Reading a nanobody interface with UPF0738 protein BH2850

The target is UPF0738 protein BH2850 from Halalkalibacterium halodurans: MNKGTVAELRLEHNTVVATLEEEVKREQAKQLQATERMLVDSDDHAFVYVLEDEETFFYLRFPEATWTVLKEGMNSGKEVVAHLNQETLITCHNFYNELRYLIDNIAGNGNYGEEMERAVQNAFGE

The starting binder is a nanobody: QVQLQESGGGLVQPGGSLRLSCAASGSIFEENIMGWYRQTPGNQRELVATIYIFNPKEYADSLKGRFTISRENAENTVYLQMNSLKPEDTAIYYCKYSGKLPRRRYRDYWGQGTQVTVSS

This is the structural model for those sequences.
Amino acid sequence: MNKGTVAELRLEHNTVVATLEEEVKREQAKQLQATERMLVDSDDHAFVYVLEDEETFFYLRFPEATWTVLKEGMNSGKEVVAHLNQETLITCHNFYNELRYLIDNIAGNGNYGEEMERAVQNAFGE
Amino acid sequence: QVQLQESGGGLVQPGGSLRLSCAASGSIFEENIMGWYRQTPGNQRELVATIYIFNPKEYADSLKGRFTISRENAENTVYLQMNSLKPEDTAIYYCKYSGKLPRRRYRDYWGQGTQVTVSS
């Protein structure tokens, strides 16, 4: 399993909690670590936080439907915690620094495509 | 070992387009990152764009919406579509291949570079 799509973001008292569409198996989840790196999947309108184990990357995808809650979490400074399964949580360190950089990088920037630029402006623009 | 073969550079007029290609061959890593860098005389190589194997990507701020990176994994090839070229885009463009190793390490390989010249 190399990709995990966030199904729901929940704003809690101290954190933003991400739950996945499909849980990561226990053995894989134990080996995953945060890389503190975020990228863009412009084709599917997603921000991708990168996790890794010894040999591969795991792409934690935050689709457009989650961006409203991400904006709220960013404005309140609440850390993002991903529930990979019932037992394993990962804190997504550096999440908002990477997210802010990408939002700024996309603004007025056709590299990512016009539809992606518009979607980001709609969700994160003031 | 990974060998990189770049192509697609050349001389173009301002406002023109070029498509750079870089094919990786040899002992290909299961997980890898490919990207493009450019270098002008007297300066360090600067990032243009990177792309991960499942298509997540990032562009340098300095490009302002004129370049698009893509990859074809079946061919282990990365592309850079360069549009609306300006004289300041004149540089040697280098392909970079980073193969993932355990413990957050990487093995980096560089192409020989391809010259892009945008003449006024």
């Amino acid at each position: 399993m190399n990709k995990g799509t966030v199904a729901e973001l929940r704003l809690e008292h101290n954190t933003v909690v991400a739950t996945l569409e499909e849980e990561v198996k226990r053995e894989q989840a134990k080996q995953l670590q945060a890389t503190e790196r975020m990228l863009v999947d412009s084709d599917d309108h997603a921000f991708v936080y990168v996790l890794e184990d010894e040999e591969t990357f795991f792409y934690l995808r935050f689709p457009e439907a989650t961006w409203t809650v991400l904006k709220e979490g960013m404005n309140s400074g609440k850390e993002v915690v991903a529930h990979l399964n019932q037992e394993t949580l990962i804190t997504c360190h550096n999440f908002y620094n990477e997210l802010r950089y990408l939002i700024d990088n996309i603004a007025g920037n056709g590299n990512y495509g016009e539809e992606m630029e518009r979607a980001v402006q709609n969700a994160f623009g003031e | 070992q990974v060998q990189l073969q770049e192509s697609g550079g050349g001389l173009v007029q301002p406002g023109g387009s070029l498509r750079l290609s870089c094919a990786a061959s040899g002992s290909i890593f299961e997980e890898n990152i490919m990207g493009w860098y450019r270098q002008t005389p007297g300066n360090q190589r600067e990032l243009v764009a990177t792309i991960y194997i499942f298509n997540p990507k990032e562009y340098a701020d300095s490009l302002k919406g004129r370049f698009t990176i893509s990859r074809e994994n079946a061919e282990n090839t990365v592309y850079l579509q360069m549009n609306s070229l300006k004289p300041e885009d004149t540089a040697i463009y280098y392909c970079k291949y980073s193969g993932k190793l355990p413990r957050r390490r990487y093995r980096d390989y560089w192409g020989q570079g391809t010259q892009v010249t945008v003449s006024s």

The site spans target strands bearing Leu39, Phe57 and Tyr59, an acidic stretch from Glu52 to Glu55, and a helical region from Tyr101 to Tyr112. Numbering is sequential along each chain, without an antibody scheme. All structures and outcomes here are computed predictions, not assay results. Each mutant is built on, and compared with, the best design so far, called the incumbent.

Does the binder bind the target better with p.Lys57Tyr and p.Tyr59Leu in CDR2?

Prediction: No, worse. Binder Tyr57 keeps the backbone hydrogen bond to target Val40 and adds contacts with target Ser42 and Tyr112. Binder Leu59, however, gives up the tyrosine's packing against target Asn111, and binder Asp61 loses its hydrogen bond to target Asn105. Leucine may cover this helical surface less well than a flat ring.

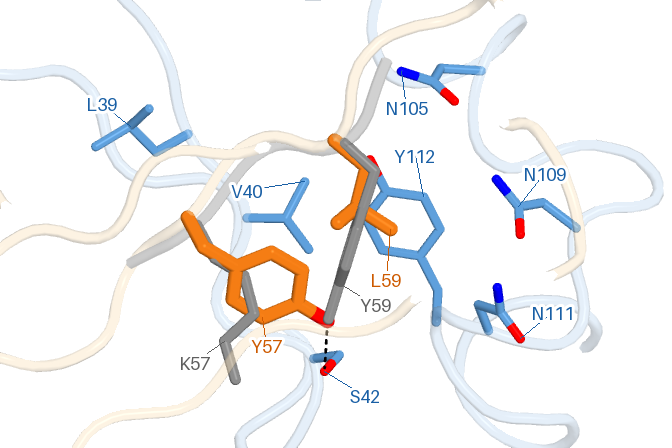
Substitutions p.Tyr59Leu and p.Lys57Tyr near target Val40, Ser42, Asn111 and Tyr112, with old side chains gray, new ones orange and target residues blue. In every panel, a dashed line is a polar contact in that particular model; the text follows the consensus of the predictions, so the two can differ.

Suppose p.Ile33Pro in CDR1 and p.Tyr106Leu in CDR3 were present. Would this nanobody become a poorer binder?

Prediction: Yes, a poorer one. Both original side chains rest against target Phe57, and neither replacement keeps a steady contact. Binder Glu31 also leaves that ring. Binder Pro102 moves against it, apparently without making up the loss.

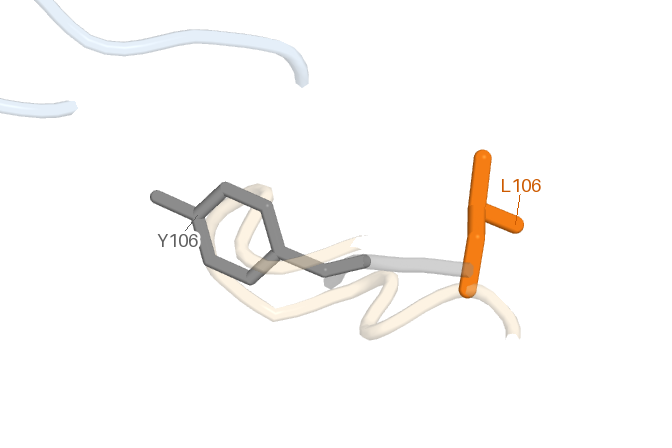
Substitution p.Tyr106Leu, with the old binder laid onto the new pose and no target residue near enough to draw.

Could p.Phe54Tyr in CDR2 and p.Lys100Leu in CDR3 give the binder a tighter hold?

Prediction: No, a looser hold. Binder Tyr54 adds a hydrogen bond to target Asn2. But binder Lys100 forms a salt bridge with target Glu52 and hydrogen bonds to the backbone of target Asp53 and Glu54, whereas leucine only touches target Phe57. Binder Arg104 loses its own bridge to target Glu52. Removing a positive charge from this acidic pocket is the likely cost.

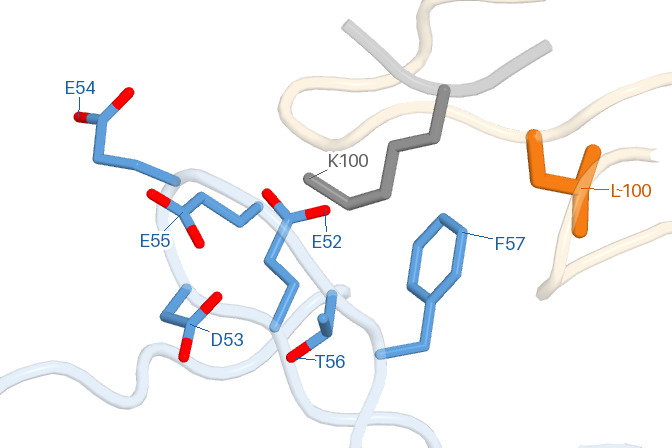
Substitution p.Lys100Leu beside target Glu52 through Phe57.

Hypothetically, would p.Phe54Tyr and p.Pro56Asn, both in CDR2, make binding worse or better?

Prediction: Better. Binder Tyr54 lies against target Asn2 and Tyr59 as phenylalanine does, while binder Asn56 keeps the proline's contacts with target Leu39 and Val48 but not Tyr59. These contacts do not explain the gain. Still, the tyrosine is evidently tolerated, which points toward the lost lysine in the preceding mutant. This pair is carried forward as the incumbent.

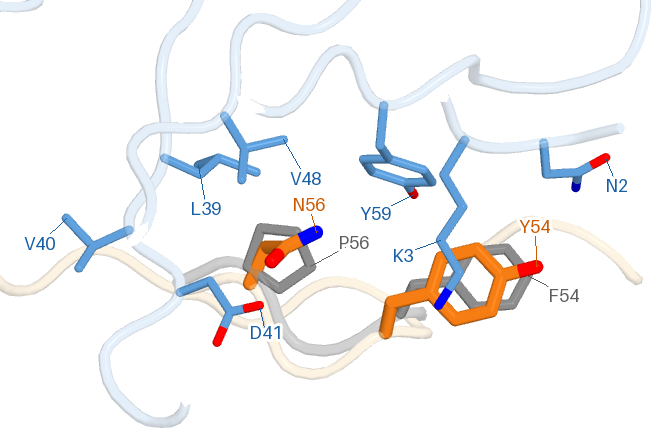
Substitutions p.Pro56Asn and p.Phe54Tyr near target Asn2, Leu39, Val48 and Tyr59.

Is the mutant with p.Ile53Pro and p.Asn56Pro in CDR2 worth synthesizing if the goal is tighter binding?

Prediction: Yes, likely worth it. Binder Pro53 settles against target Tyr59, which isoleucine only grazes, and the restored Pro56 keeps contact with target Leu39 and Val48. Binder Glu31 moves from target Thr56 and Phe57 to Asn2, whose backbone now hydrogen bonds with binder Tyr54. Proline restricts the backbone, so the pair may hold the loop in a suitable shape. Both enter the incumbent.

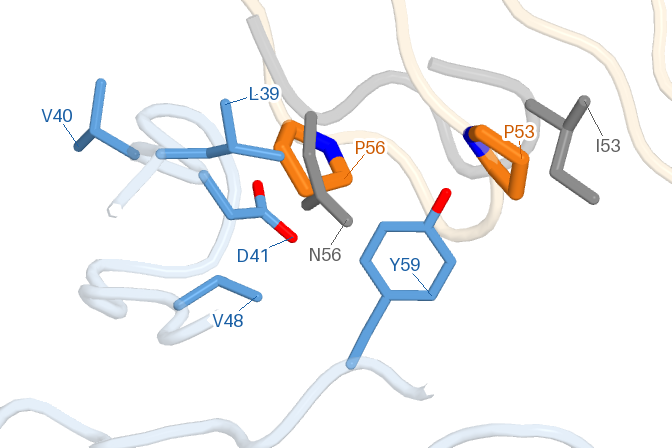
Substitutions p.Asn56Pro and p.Ile53Pro near target Leu39, Val48 and Tyr59.

Does the binder bind the target better with p.Ile33Gly in CDR1 and p.Tyr54His in CDR2?

Prediction: Yes, better. Binder Ile33 only brushes target Phe57 by now, so glycine sacrifices little. Binder His54 stays on target Tyr59 but drops the tyrosine's contacts with the target's N-terminus and Arg61. Meanwhile, binder Glu30 packs against target Thr56 and Phe57, and binder Asn32 hydrogen bonds to target Arg37. The smaller residues may let CDR1 sit more comfortably, though neither can be credited alone. This mutant becomes the incumbent.

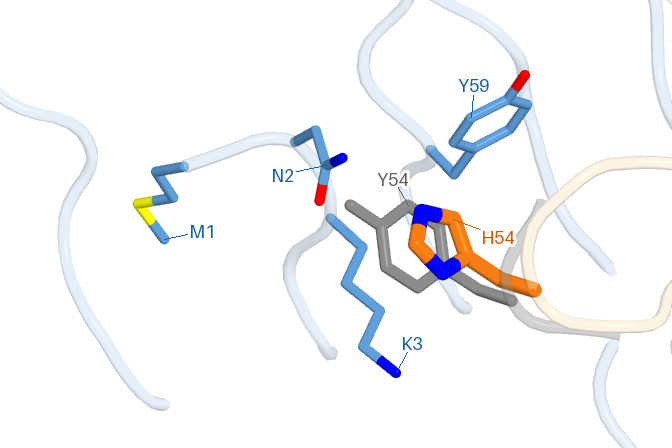
Substitution p.Tyr54His beside target Met1, Asn2, Lys3 and Tyr59.

Suppose p.Arg104Met and p.Tyr106Ile were present in CDR3. Would this nanobody become a poorer binder?

Prediction: Yes, a poorer one. Binder Met104 lies along the acidic stretch but lacks the arginine's salt bridge to target Glu52 and hydrogen bond to target Gln33. Binder Ile106 still touches target Phe57 but has no hydroxyl to offer Glu52. Nonpolar packing seems a poor substitute around this carboxylate.

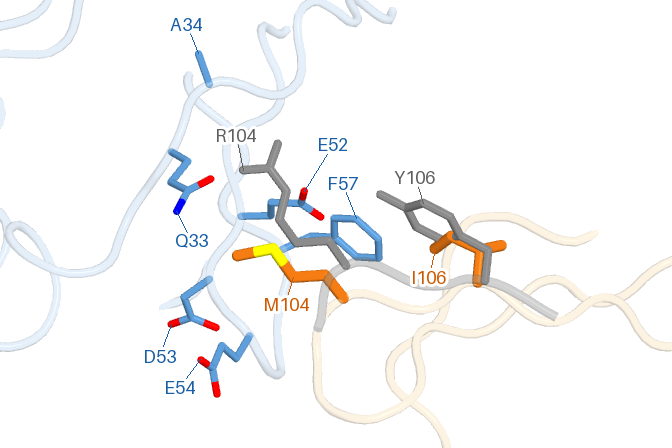
Substitutions p.Arg104Met and p.Tyr106Ile near target Gln33, Glu52 and Phe57.

Could p.His54Phe and p.Lys100Phe give the binder a tighter hold?

Prediction: No, a much looser hold. Binder Phe54 reaches beyond target Tyr59 to Asn2 and Lys3. Binder Phe100 lies against target Glu54 through Phe57, but the lysine's bonds to target Glu52 and Asp53 vanish. A bulky, uncharged ring probably suits these acidic surroundings badly.

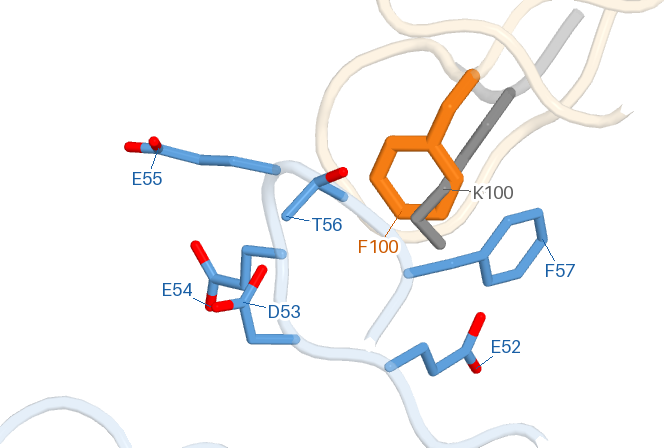
Substitution p.Lys100Phe beside target Glu52 through Phe57.

Hypothetically, would p.His54Ile and p.Tyr59Leu make binding worse or better?

Prediction: Much worse. The binder shifts on the target. Its Ile54 spreads onto target Leu39 and Val48, while its Leu59 touches only target Asn109, abandoning the backbone hydrogen bonds to target Asn105 and Tyr112. This leucine again accompanies a decline, suggesting that the ring helps seat CDR2, although the isoleucine may contribute.

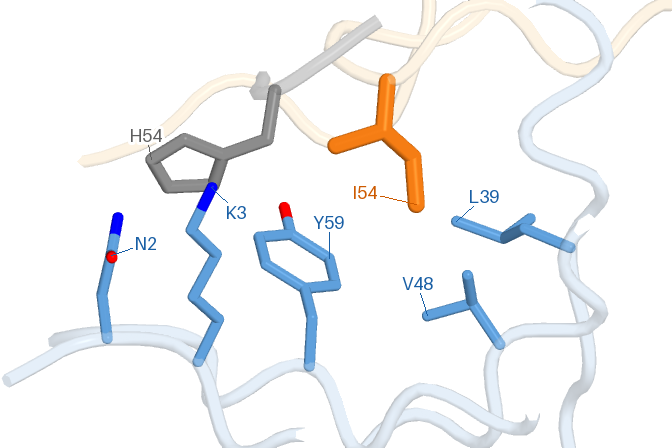
Substitution p.His54Ile near target Leu39, Val48 and Tyr59.

Is the mutant with p.Glu30Lys in CDR1 and p.Pro56Met in CDR2 worth synthesizing for tighter binding?

Prediction: No, it probably binds worse. Binder Lys30 keeps target Thr56 but loses Phe57. Binder Met56 touches more of the target's strands than proline does, yet neighboring binder Lys57 loses its backbone hydrogen bond to target Val40 and its salt bridge to target Asp43. The long methionine may push the backbones apart.

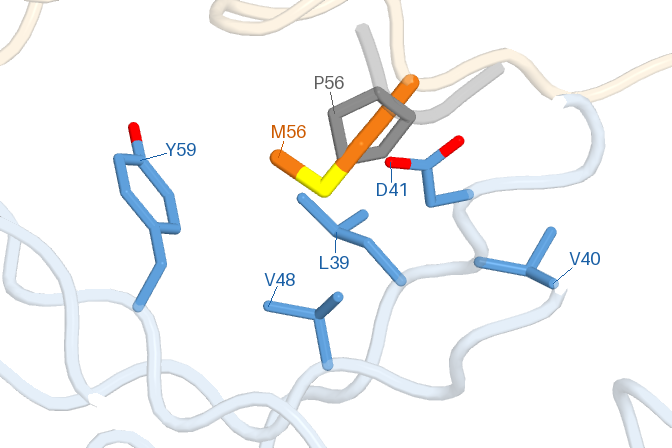
Substitution p.Pro56Met near target Leu39, Val40, Asp41, Val48 and Tyr59.

Does the binder bind the target better with p.Glu58Asn in CDR2 and p.Lys100Phe in CDR3?

Prediction: No, far worse. The mutant has no reliable modelled placement, so its contacts are unknown. In the incumbent, binder Glu58 hydrogen bonds to target Tyr101 and binder Lys100 pairs with target Glu52. Earlier mutants cast suspicion on the lost lysine, but the asparagine's share cannot be separated.

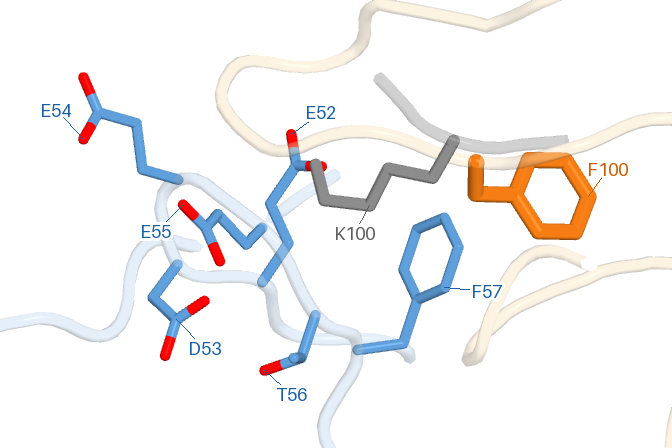
Substitution p.Lys100Phe near target Glu52 through Phe57, with the mutant laid onto the incumbent's pose.

Suppose p.Glu58Phe and p.Tyr59Phe were present in CDR2. Would this nanobody become a poorer binder?

Prediction: No, about as good as before. Binder Phe58 trades the hydrogen bond to target Tyr101 for packing against target Tyr101, Leu102 and Asn105. Binder Phe59 preserves the tyrosine's backbone hydrogen bonds and its packing against target Asn111 and Tyr112. The ring appears to matter more than the hydroxyl. With no clear gain, the incumbent stays.

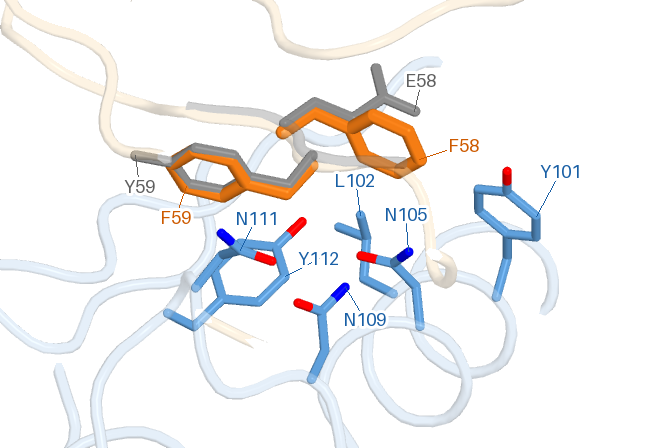
Substitutions p.Tyr59Phe and p.Glu58Phe near target Tyr101, Leu102, Asn105, Asn111 and Tyr112.

Could p.Pro56Ala and p.Tyr106Gly give the binder a tighter hold?

Prediction: No, a far looser hold. Binder Ala56 still meets target Leu39, but binder Gly106 loses both the hydrogen bond to target Glu52 and the packing against Phe57. The pose changes, and binder Glu30 and Asn32 lose contacts too. The missing tyrosine is a plausible cause, though a more flexible CDR2 could add to it.

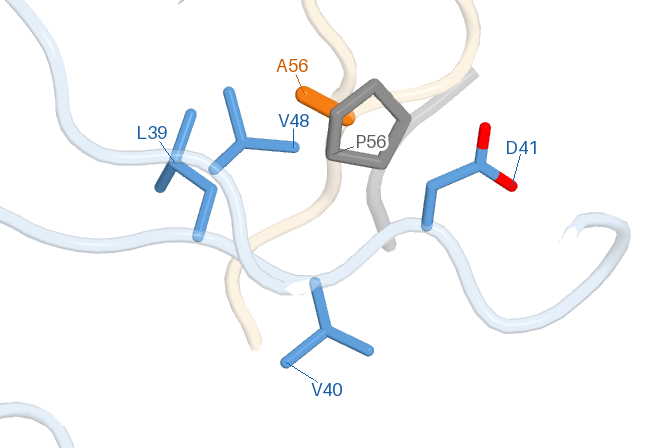
Substitution p.Pro56Ala near target Leu39, Val40, Asp41 and Val48.

Hypothetically, would p.His54Phe and p.Lys100Ile make binding worse or better?

Prediction: Far worse. Binder Phe54 again adds contacts with target Asn2 and Lys3. Binder Ile100 keeps the lysine's packing against target Glu55, Thr56 and Phe57, but not its bonds to Glu52 and Asp53. This suggests that filling the pocket is not enough without the charged tip.

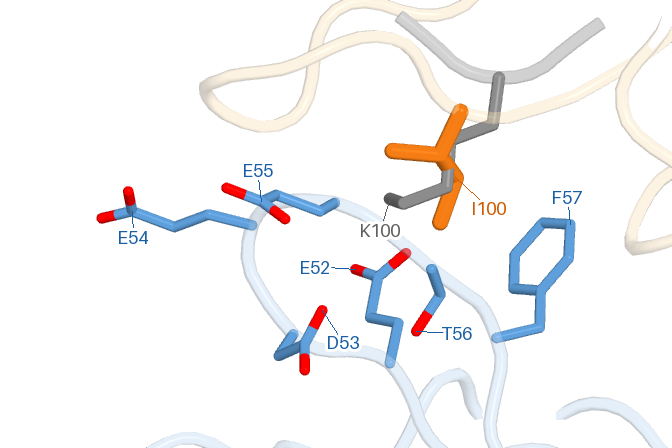
Substitution p.Lys100Ile beside target Glu52 through Phe57.

Is the mutant with p.Glu31Gln in CDR1 and p.Tyr52Val in CDR2 worth synthesizing for tighter binding?

Prediction: No, it probably binds much worse. The complex cannot be modelled with confidence, so any explanation is tentative. In the incumbent, binder Glu31 only skims the target, while binder Tyr52 rests on target Leu39. Shrinking that ring to valine seems the likelier problem.

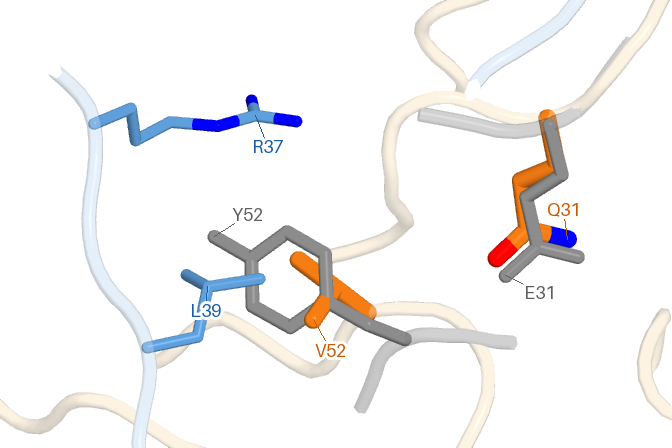
Substitutions p.Tyr52Val and p.Glu31Gln near target Arg37 and Leu39.

The best design overall carries p.Ile33Gly, p.Ile53Pro and p.Phe54His, with position 56 back at proline. It is predicted to bind far better than the start, through a confidently modelled interface: QVQLQESGGGLVQPGGSLRLSCAASGSIFEENGMGWYRQTPGNQRELVATIYPHNPKEYADSLKGRFTISRENAENTVYLQMNSLKPEDTAIYYCKYSGKLPRRRYRDYWGQGTQVTVSS

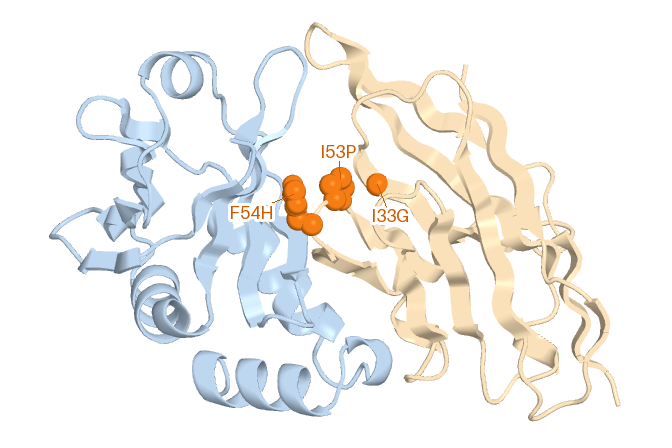
The final complex, with the target pale blue, the binder pale orange and side chains that differ from the start shown as orange spheres.

What does this target want? Because substitutions come in pairs, the lessons are inferences. Around target Glu52, the predictions favor positive charge and hydrogen bond donors: binder Lys100, Arg104 and Tyr106, whose ring also meets target Phe57. Every mutant with a nonpolar replacement at these positions fares worse.

On the target's strands, they favor a compact CDR2, with binder Pro53 and His54 against target Tyr59, binder Tyr52 and Pro56 against target Leu39, and the backbone of binder Lys57 bonded to target Val40. Glycine at binder position 33 accompanies a well-seated CDR1. Against target Asn111 and Tyr112, they favor an aromatic ring at binder position 59, while position 58 appears to accept glutamate or phenylalanine.

The predictions argue against leucine at binder position 59, shrinking binder Tyr52 or Tyr106, and extra hydrophobic bulk that comes at the expense of a salt bridge or backbone hydrogen bond.